Scientist: The target is a DUF222 domain-containing protein from Streptomyces.
Target sequence: MAWIQAQQVGLLADIEADALDARPDGMGWADYDWDFACEDVACALKLSGNTAAERLAVATALEGRFPTTVGLLERGEICYLQAKAVTEVTGTLDPEAAGRVEAMVLPKMPGQSVGQTRRALNRRC
Starting minibinder sequence: HGGDDDDDEEEEEEEEEAELAEFRAFLQPLEKYFKKMLAGNMKALAKIKARAEENGEPPNEEEVKWVIRKINRWQAYINRAEKLLQ

Predicted complex (target, then binder):
């Protein structure tokens, strides 16, 4: 269910946001950072480290750069693989360019297969 | 395909039940992780206060603010997970 996948995206992005809240200088503790969050997620969900890192990265990109795409996913208008494709195909673009590509493709996505979405994104990158 | 309507409805219900079970299998270990992180931050706060009391000084304000911020975040994540598990 696409709504469920949107909730998972939000929860994973929240975990990464906490990992980025670095400990104040001078406390001397080992930092709690991205690598620890990724390992904890992998352990908790019984995923490989690479799979956990991918899910965290996709979630963070969706919530940070593509909230409109997350909205479509939450409403069931697109599938998770289409939302993931937005993050993957635009990965080499700066945020402004990625947002422009999203805006061009987003209206078409509900009527597309995953492959059609990837091709439409690629044509605009 | 009038007969397919009954099969489609039963198949959709079975698929929905499987998706909800998969979601609970995702959420349950994640909530356990959130509770672990909350407990760790509460221990850290207790250590900060104990160290300050031992030294006869007030606790470092920025350190306390940071740990309380972490505690509030992890509590909020637990609350969200419990709501979604209902």
């Amino acid at each position: 269910m696409a709504w469920i996948q949107a909730q998972q995206v939000g929860l994973l992005a929240d975990i990464e946001a906490d990992a980025l809240d670095a400990r104040p200088d001078g406390m001397g503790w080992a930092d709690y950072d991205w690598d620890f969050a990724c390992e904890d997620v992998a352990c908790a969900l019984k995923l490989s480290g690479n799979t956990a890192a991918e899910r965290l990265a996709v979630a963070t990109a969706l919530e940070g750069r593509f909230p409109t795409t997350v909205g479509l996913l939450e409403r069931g208008e697109i599938c998770y693989l289409q939302a993931k494709a937005v993050t993957e195909v635009t990965g080499t673009l700066d945020p402004e360019a990625a947002g422009r590509v999203e805006a061009m493709v987003l209206p078409k996505m509900p009527g597309q297969s995953v492959g059609q979405t990837r091709r439409a994104l690629n044509r605009r990158c | 395909h009038g007969g397919d309507d009954d099969d489609d409805e039963e198949e959709e219900e079975e698929e929905e039940e499987a998706e909800l079970a998969e979601f609970r299998a995702f959420l349950q270990p994640l909530e356990k992780y959130f509770k672990k992180m909350l407990a760790g931050n509460m221990k850290a706060l207790a250590k900060i206060k104990a160290r300050a009391e031992e030294n006869g000084e007030p606790p470092n304000e920025e350190e306390v603010k940071w740990v309380i911020r972490k505690i509030n975040r992890w509590q909020a994540y637990i609350n969200r997970a419990e709501k979604l598990l209902q």
Nobody has made or tested any binder discussed here; the structures are computed, and every effect on binding is a prediction. The first change is E63R, on the binder's second helix, which swaps a negative charge for a positive one. The starting design is the incumbent, and its modelled placement on the target is too uncertain to say what E63 touches. How does the mutant compare with it in predicted affinity?

Colleague: It falls short of the incumbent, by a plain margin in the predictions. R63 has no trustworthy placement either, so no contact explains the result. The starting design remains the incumbent.

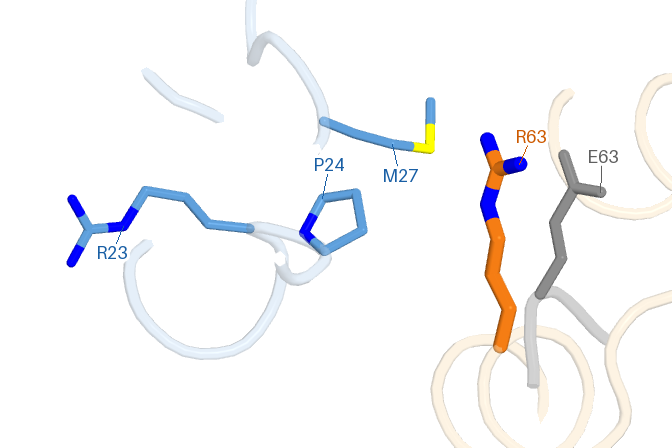
Close-up of E63R, with the old side chain in gray, the new one in orange and target residues R23, P24 and M27 in blue. Here and below, any dashes link polar atoms that lie close in one sampled model; the discussion ignores those that don't recur across predictions.

Scientist: Next is L30K, on the binder's first helix. It puts a long, positively charged side chain where a greasy one was. The contacts of L30 are as unclear as those of E63. Does the change tend to improve or spoil predicted binding?

Colleague: It tends to spoil it, again plainly. The pose stays uncertain with K30, so the reason can only be general: if this position faces a greasy surface, a charge is costly to bury there. The incumbent keeps L30.

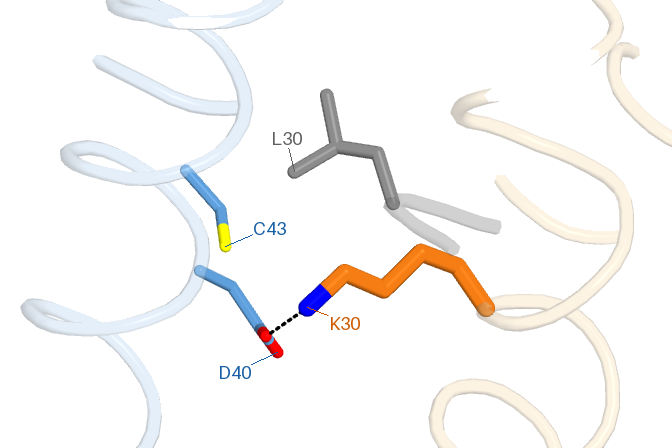
Close-up of L30K, with the old binder laid onto the new pose and target residues D40 and C43 drawn.

Scientist: Then R73Y, on the second helix. The change trades a positive charge for an aromatic ring that carries only a polar hydroxyl. There is still no reliable view of what R73 touches. Keep it or drop it?

Colleague: Drop it; predicted binding suffers, and plainly. Y73 has no dependable pose. The target chain is rich in aspartates and glutamates, so losing a positive charge may be the cost, though no contact seen so far can confirm that.

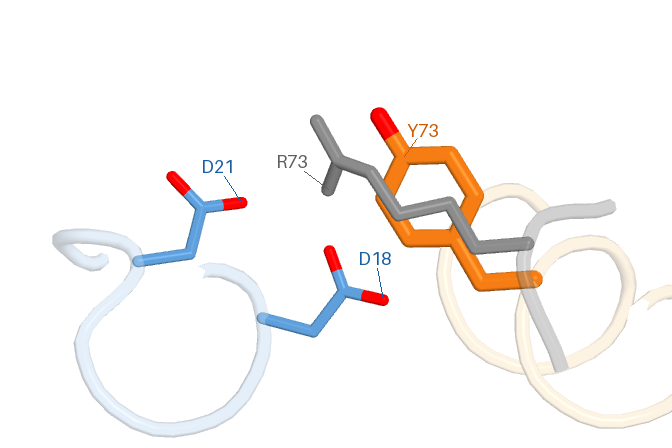
Close-up of R73Y, with target residues D18 and D21 drawn.

Scientist: Back to position 30 on the first helix, this time with L30E. The side chain becomes negative instead of positive, and the contacts of L30 are still unknown. How does this mutant compare with the incumbent?

Colleague: It falls short in the predictions, to a plain degree. E30 has no confident placement. Since both charges lose to leucine here, the likelier issue is charge itself, in a spot that seems to prefer a greasy side chain.

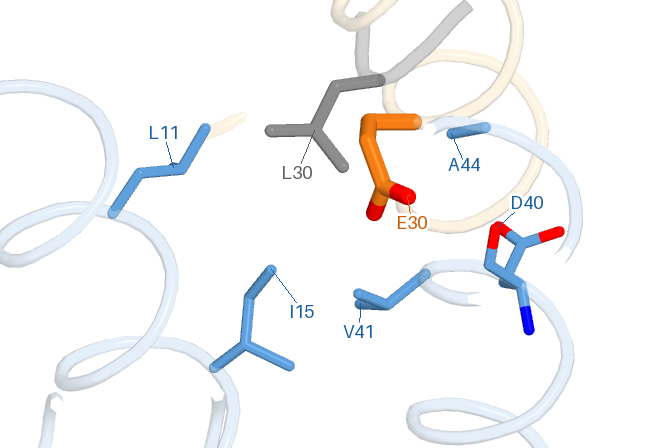
Close-up of L30E, with target residues L11, I15, D40, V41 and A44 drawn.

Scientist: M37K is also on the first helix. It replaces a flexible, uncharged side chain with a positive one, and the contacts of M37 cannot be read from the uncertain pose. Does it tend to improve or spoil binding?

Colleague: It tends to improve it, and the predicted gain is large. The complex now has a confident pose, in which K37 forms salt bridges with the target's D35 and D40. The probable reason is simple charge pairing: a lysine between two aspartates. The M37K mutant becomes the incumbent.

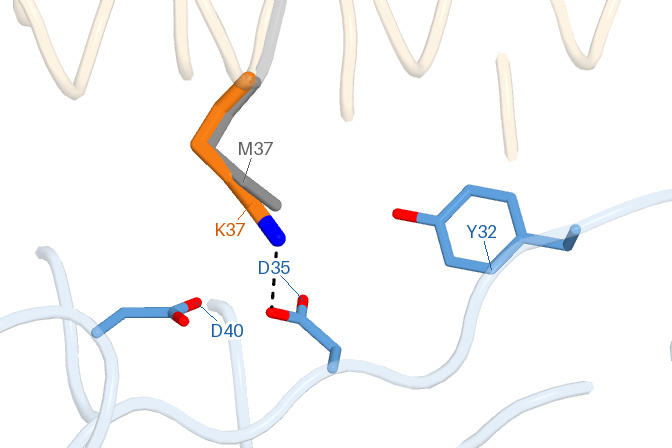
Close-up of M37K, with target residues Y32, D35 and D40 drawn.

Scientist: With a pose to read, E63 on the second helix can be seen packing against the target's M27, while its negative charge sits close to the like charge of the target's D31. E63M removes that charge and keeps a side chain of some length. Would you keep it or drop it?

Colleague: Either way; predicted binding hardly shifts. M63 still packs against M27, and the binder's V67 now also reaches the target's Y32. Relief from the like charge might be expected to help, but the prediction shows no clear benefit. The incumbent stays as it is, with E63.

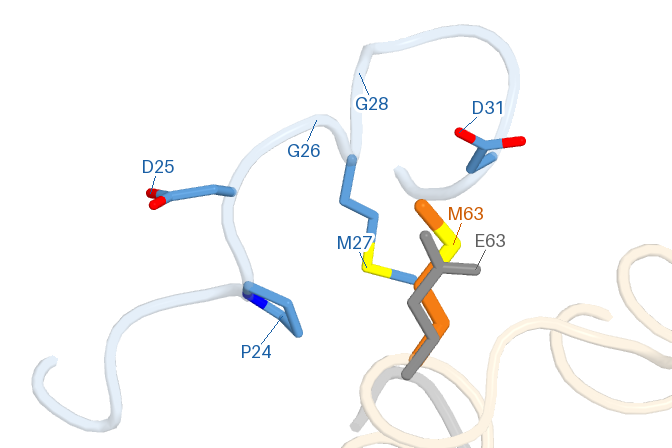
Close-up of E63M, with target residues P24, D25, G26, M27, G28 and D31 drawn.

Scientist: V67 sits one turn further along the second helix and only grazes the target's M27. V67A trims it to a smaller side chain. How does the mutant compare?

Colleague: It falls far short of the incumbent in the predictions. A67 has no steady contact with the target. Elsewhere, the binder's W74 loses its packing on I15 and R80 its packing on G10, while K70 gains contacts with D21. The smaller side chain may leave a gap, but the contacts at 67 itself are too slight to account for so large a drop.

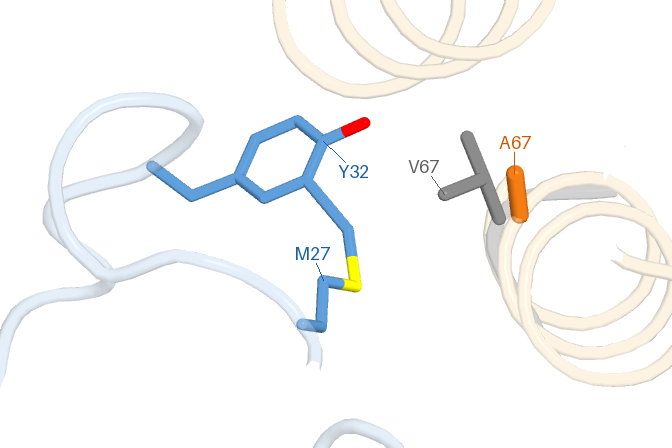
Close-up of V67A, with target residues M27 and Y32 drawn.

Scientist: E19, near the start of the first helix, packs on the target's M1 and hydrogen-bonds to its backbone. E19F puts a large aromatic ring there instead. Does that tend to improve or spoil binding?

Colleague: It tends to spoil it, and heavily, in the predictions. F19 still packs on M1, but the hydrogen bond is gone. The binder's E62 picks up packing on P24, which evidently doesn't compensate. The likely reason is that phenylalanine has no polar group with which to replace the lost bond.

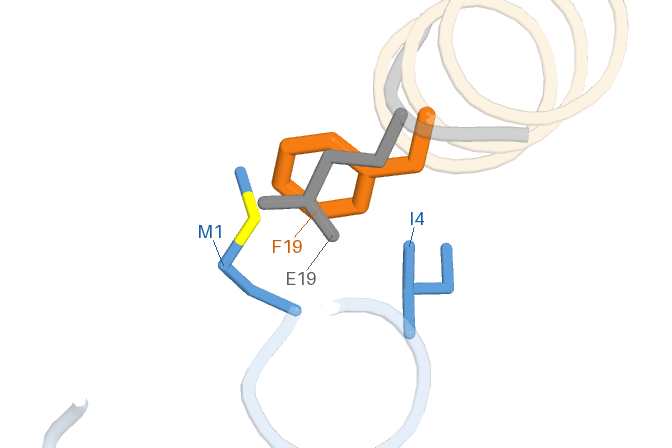
Close-up of E19F, with target residues M1 and I4 drawn.

Scientist: Position 73 on the second helix returns, now with readable contacts. R73 packs on the target's D18 and D21 and forms salt bridges with both. R73Q keeps a polar side chain but drops the charge. Keep or drop?

Colleague: Drop it; predicted binding suffers badly. Q73 only brushes the two aspartates. The binder's K70 gains a salt bridge with D21, but W66 loses its hydrogen bond to D21's backbone and its packing on Y32, and W74 loses I15. The probable cause is the missing positive charge, which would also fit the earlier loss with tyrosine.

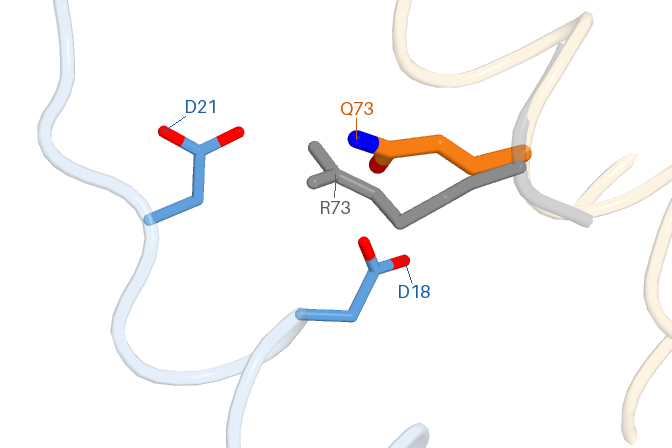
Close-up of R73Q, with target residues D18 and D21 drawn.

Scientist: F34, in the middle of the first helix, packs on the target's L11 and I15. F34W exchanges one aromatic side chain for a larger one. How does the mutant compare with the incumbent?

Colleague: It falls far short, according to the predictions. W34 touches the same two residues, but its neighbours on the binder lose ground: L30 lets go of L11, while Y33 and W74 let go of I15. F26 gains L11. The extra bulk probably crowds a spot that phenylalanine already fills.

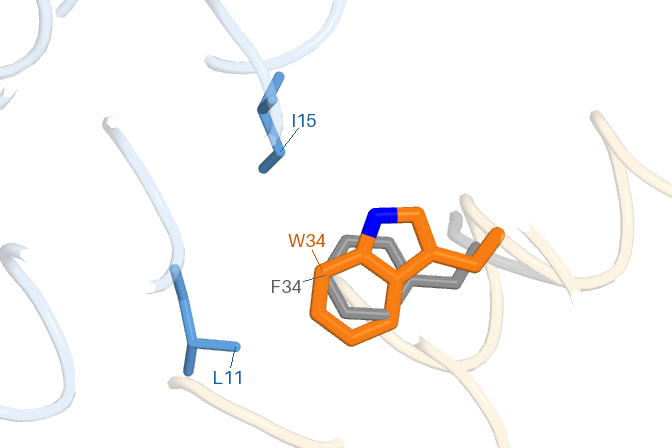
Close-up of F34W, with target residues L11 and I15 drawn.

Scientist: Towards the end of the second helix, R80 packs on the target's G10 and L11 and forms a salt bridge with D14. R80K keeps the positive charge on a slimmer side chain. Does the change tend to improve or spoil binding?

Colleague: It tends to improve it, by a plain margin in the predictions. K80 keeps the salt bridge with D14 and the packing on L11, and gives up G10. Keeping the charge explains why nothing is lost, but the contacts don't show where the gain comes from. The incumbent now carries M37K/R80K.

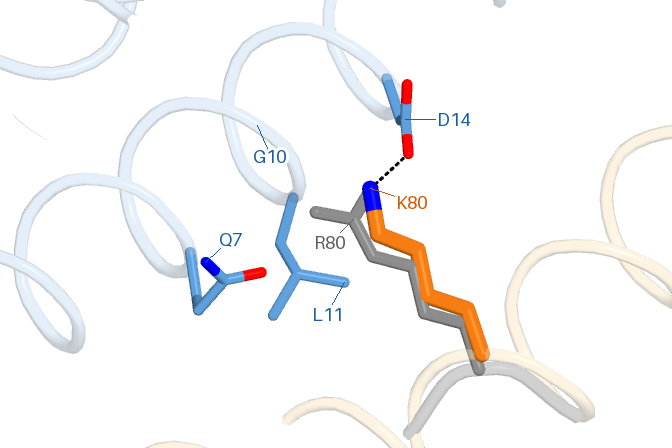
Close-up of R80K, with target residues Q7, G10, L11 and D14 drawn.

Scientist: P29 lies within the first helix and makes only light contact with the target's A44 and L45. P29S puts a small polar residue there. Would you keep it or drop it?

Colleague: Keep it; predicted binding plainly improves. S29 has the same light contact with A44 and L45, so the interface doesn't explain the gain. A possible reason lies inside the binder: proline fits poorly in the middle of a helix, and serine is easier to accommodate. The incumbent is now M37K/R80K/P29S.

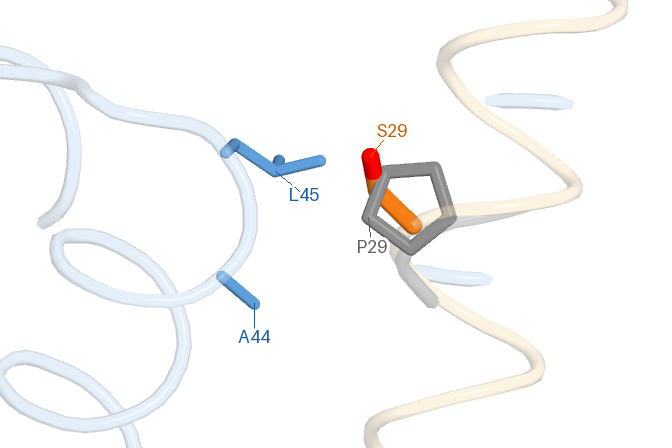
Close-up of P29S, with target residues A44 and L45 drawn.

Scientist: Position 80 on the second helix comes up again. K80 packs on the target's L11 and forms a salt bridge with D14. K80L keeps a greasy side chain near L11 but has no charge. How does this mutant compare?

Colleague: It falls far short of the incumbent in the predictions. L80 still packs on L11, but the salt bridge with D14 is gone. Other binder residues shift too: I48 loses D31, W74 loses I15, and K70 moves its packing from Y32 to D18. The lost charge pairing is the likeliest reason, since both arginine and lysine keep it.

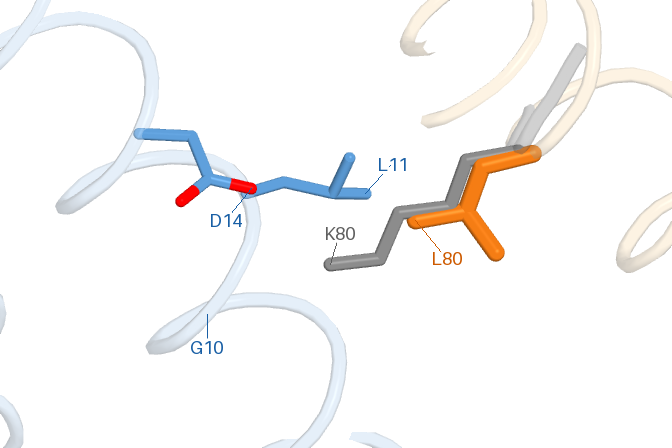
Close-up of K80L, with target residues G10, L11 and D14 drawn.

Scientist: E62, at the start of the second helix, has only a faint contact with the target's P24. E62A cuts it down to a small, uncharged side chain. Does that tend to improve or spoil binding?

Colleague: It seems to do neither; the prediction is about level. A62 has the same faint contact with P24, and the binder's I48 gains packing on M27. A side chain that does so little at the interface is probably easy to replace with a small one. The incumbent keeps E62.

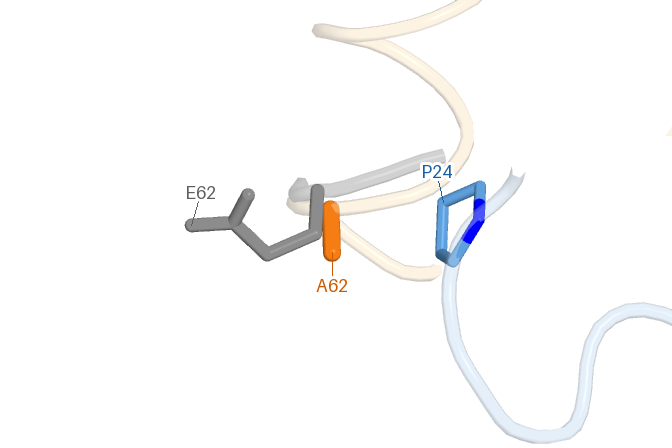
Close-up of E62A, with target residue P24 drawn.

Scientist: S29 on the first helix now holds that light contact with the target's A44 and L45. S29G removes the side chain altogether. Keep or drop?

Colleague: Drop it; predicted binding suffers, to a plain degree. G29 keeps only a trace of contact with A44. On the binder, Y33 loses its packing on A44 and K70 its salt bridge with D35, while F26 gains L11 and K70 gains D18. Glycine is flexible and tends to loosen a helix, which may be the reason.

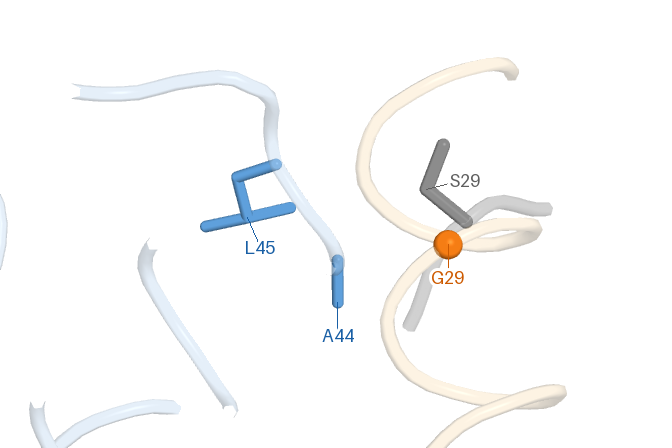
Close-up of S29G, with target residues A44 and L45 drawn.

Scientist: K37 on the first helix forms salt bridges with the target's D35 and D40. K37Y offers an aromatic ring with a hydroxyl in place of the charge. How does the mutant compare with the incumbent?

Colleague: It falls far short, in the predictions. Y37 packs on W34, F36 and D40 of the target and hydrogen-bonds to D40, yet both salt bridges vanish. The binder's K70 also loses its salt bridge with D35, and Y33 its hydrogen bond to D40. New packing apparently can't stand in for a positive charge beside these aspartates.

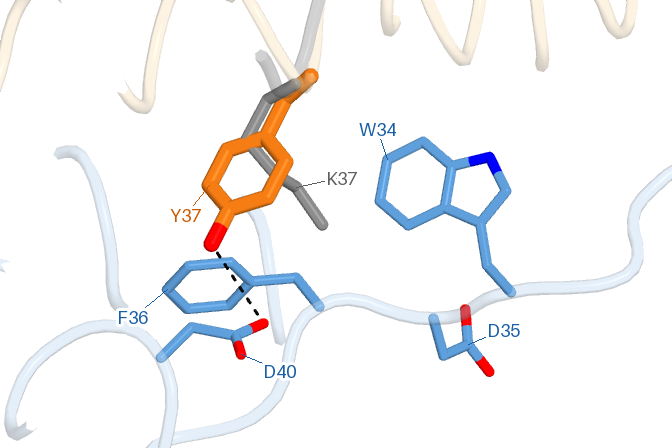
Close-up of K37Y, with target residues W34, D35, F36 and D40 drawn.

Scientist: The binder has an A44 of its own, on the first helix, and it packs on the target's Y32. A44M makes that side chain much longer. Does the change tend to improve or spoil binding?

Colleague: It seems to do neither; predicted binding stays about level. M44 packs on the target's M27 and W29 instead of Y32. Meanwhile the binder's K37 loses its salt bridge with D35, and N41 loses its contacts with Y32. The new greasy contacts and the lost polar ones may roughly cancel. The incumbent keeps its alanine.

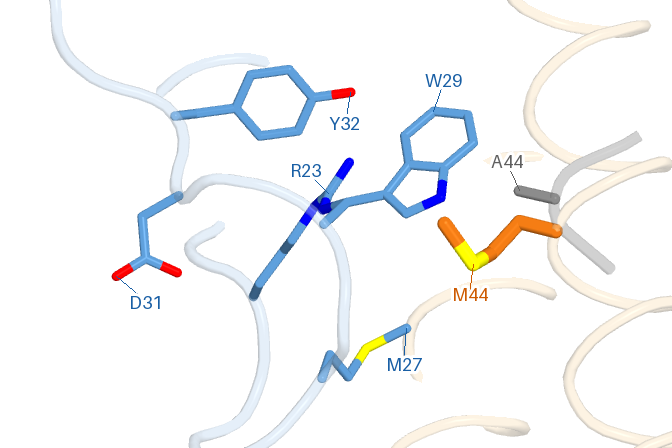
Close-up of A44M, with target residues R23, M27, W29, D31 and Y32 drawn.

Scientist: Position 62 on the second helix once more. E62 still barely meets the target's P24, and E62F puts a large aromatic ring beside that proline. Would you keep it or drop it?

Colleague: Drop it; predicted binding plainly suffers. F62 does pack on P24, and W66 and K70 of the binder gain hydrogen bonds to D21. But K70 loses its salt bridge with D35, and I48 its packing on D31. The bulky ring may win its local contact at the expense of better ones nearby.

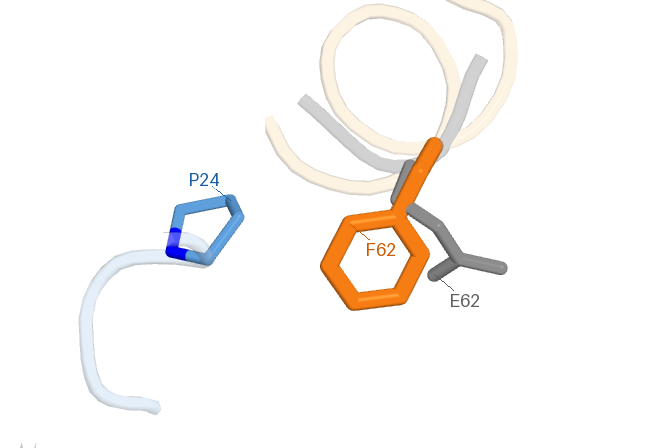
Close-up of E62F, with target residue P24 drawn.

Scientist: Which design stands at the end?

Colleague: The incumbent with M37K/R80K/P29S is the overall best, and it is predicted to bind far better than the starting design.
Final binder sequence: HGGDDDDDEEEEEEEEEAELAEFRAFLQSLEKYFKKKLAGNMKALAKIKARAEENGEPPNEEEVKWVIRKINRWQAYINKAEKLLQ

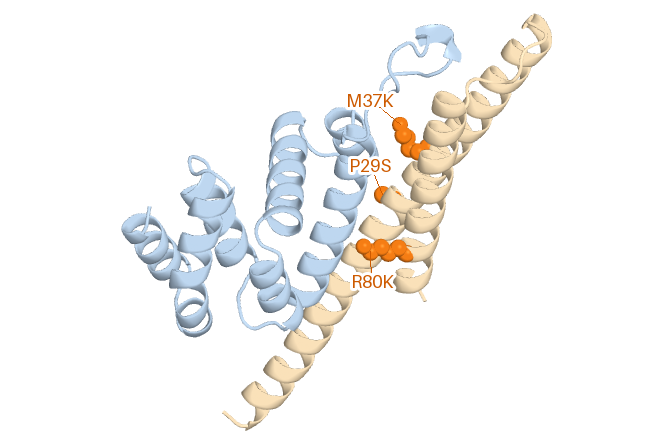
The whole final complex, with the target in pale blue, the binder in pale orange and the side chains that differ from the start as orange spheres.

Scientist: So what does this target want from a binder?

Colleague: Above all, the predictions favor positive charge facing its aspartates. K37 pairs with D35 and D40, R73 with D18 and D21, and K80 with D14. Uncharged replacements at these three positions all rank lower. At 80, lysine is preferred to arginine, for no visible reason. K70, R69 and R51 also pair with aspartates in the final model, though no change tests them directly.

Scientist: And between the charges?

Colleague: Greasy and aromatic side chains. F23, F26, L30 and F34 on the first helix, with L84 on the second, cover a patch that includes W3, I4, L11, L12, I15 and L45 of the target. The predictions favor leucine over either charge at 30, though those comparisons lack a confident pose, and phenylalanine over the larger tryptophan at 34. On the second helix, W66 packs around A22, R23, P24, M27 and Y32, and W74 meets I15 and D18; neither is tested directly. Valine is much preferred to alanine at 67, despite its slight contact.

Scientist: What about the edges?

Colleague: E19 is worth keeping for its hydrogen bond to M1's backbone. Position 29 favors serine over proline or glycine, probably for the helix's sake. Position 62 tolerates a small side chain but not a bulky ring, and the binder's position 44 takes alanine or methionine about equally. At 63, methionine does as well as glutamate, while arginine ranks lower without a clear pose to say why. What the predictions advise against is giving up a charge that pairs with an aspartate, or adding bulk merely to gain one more contact.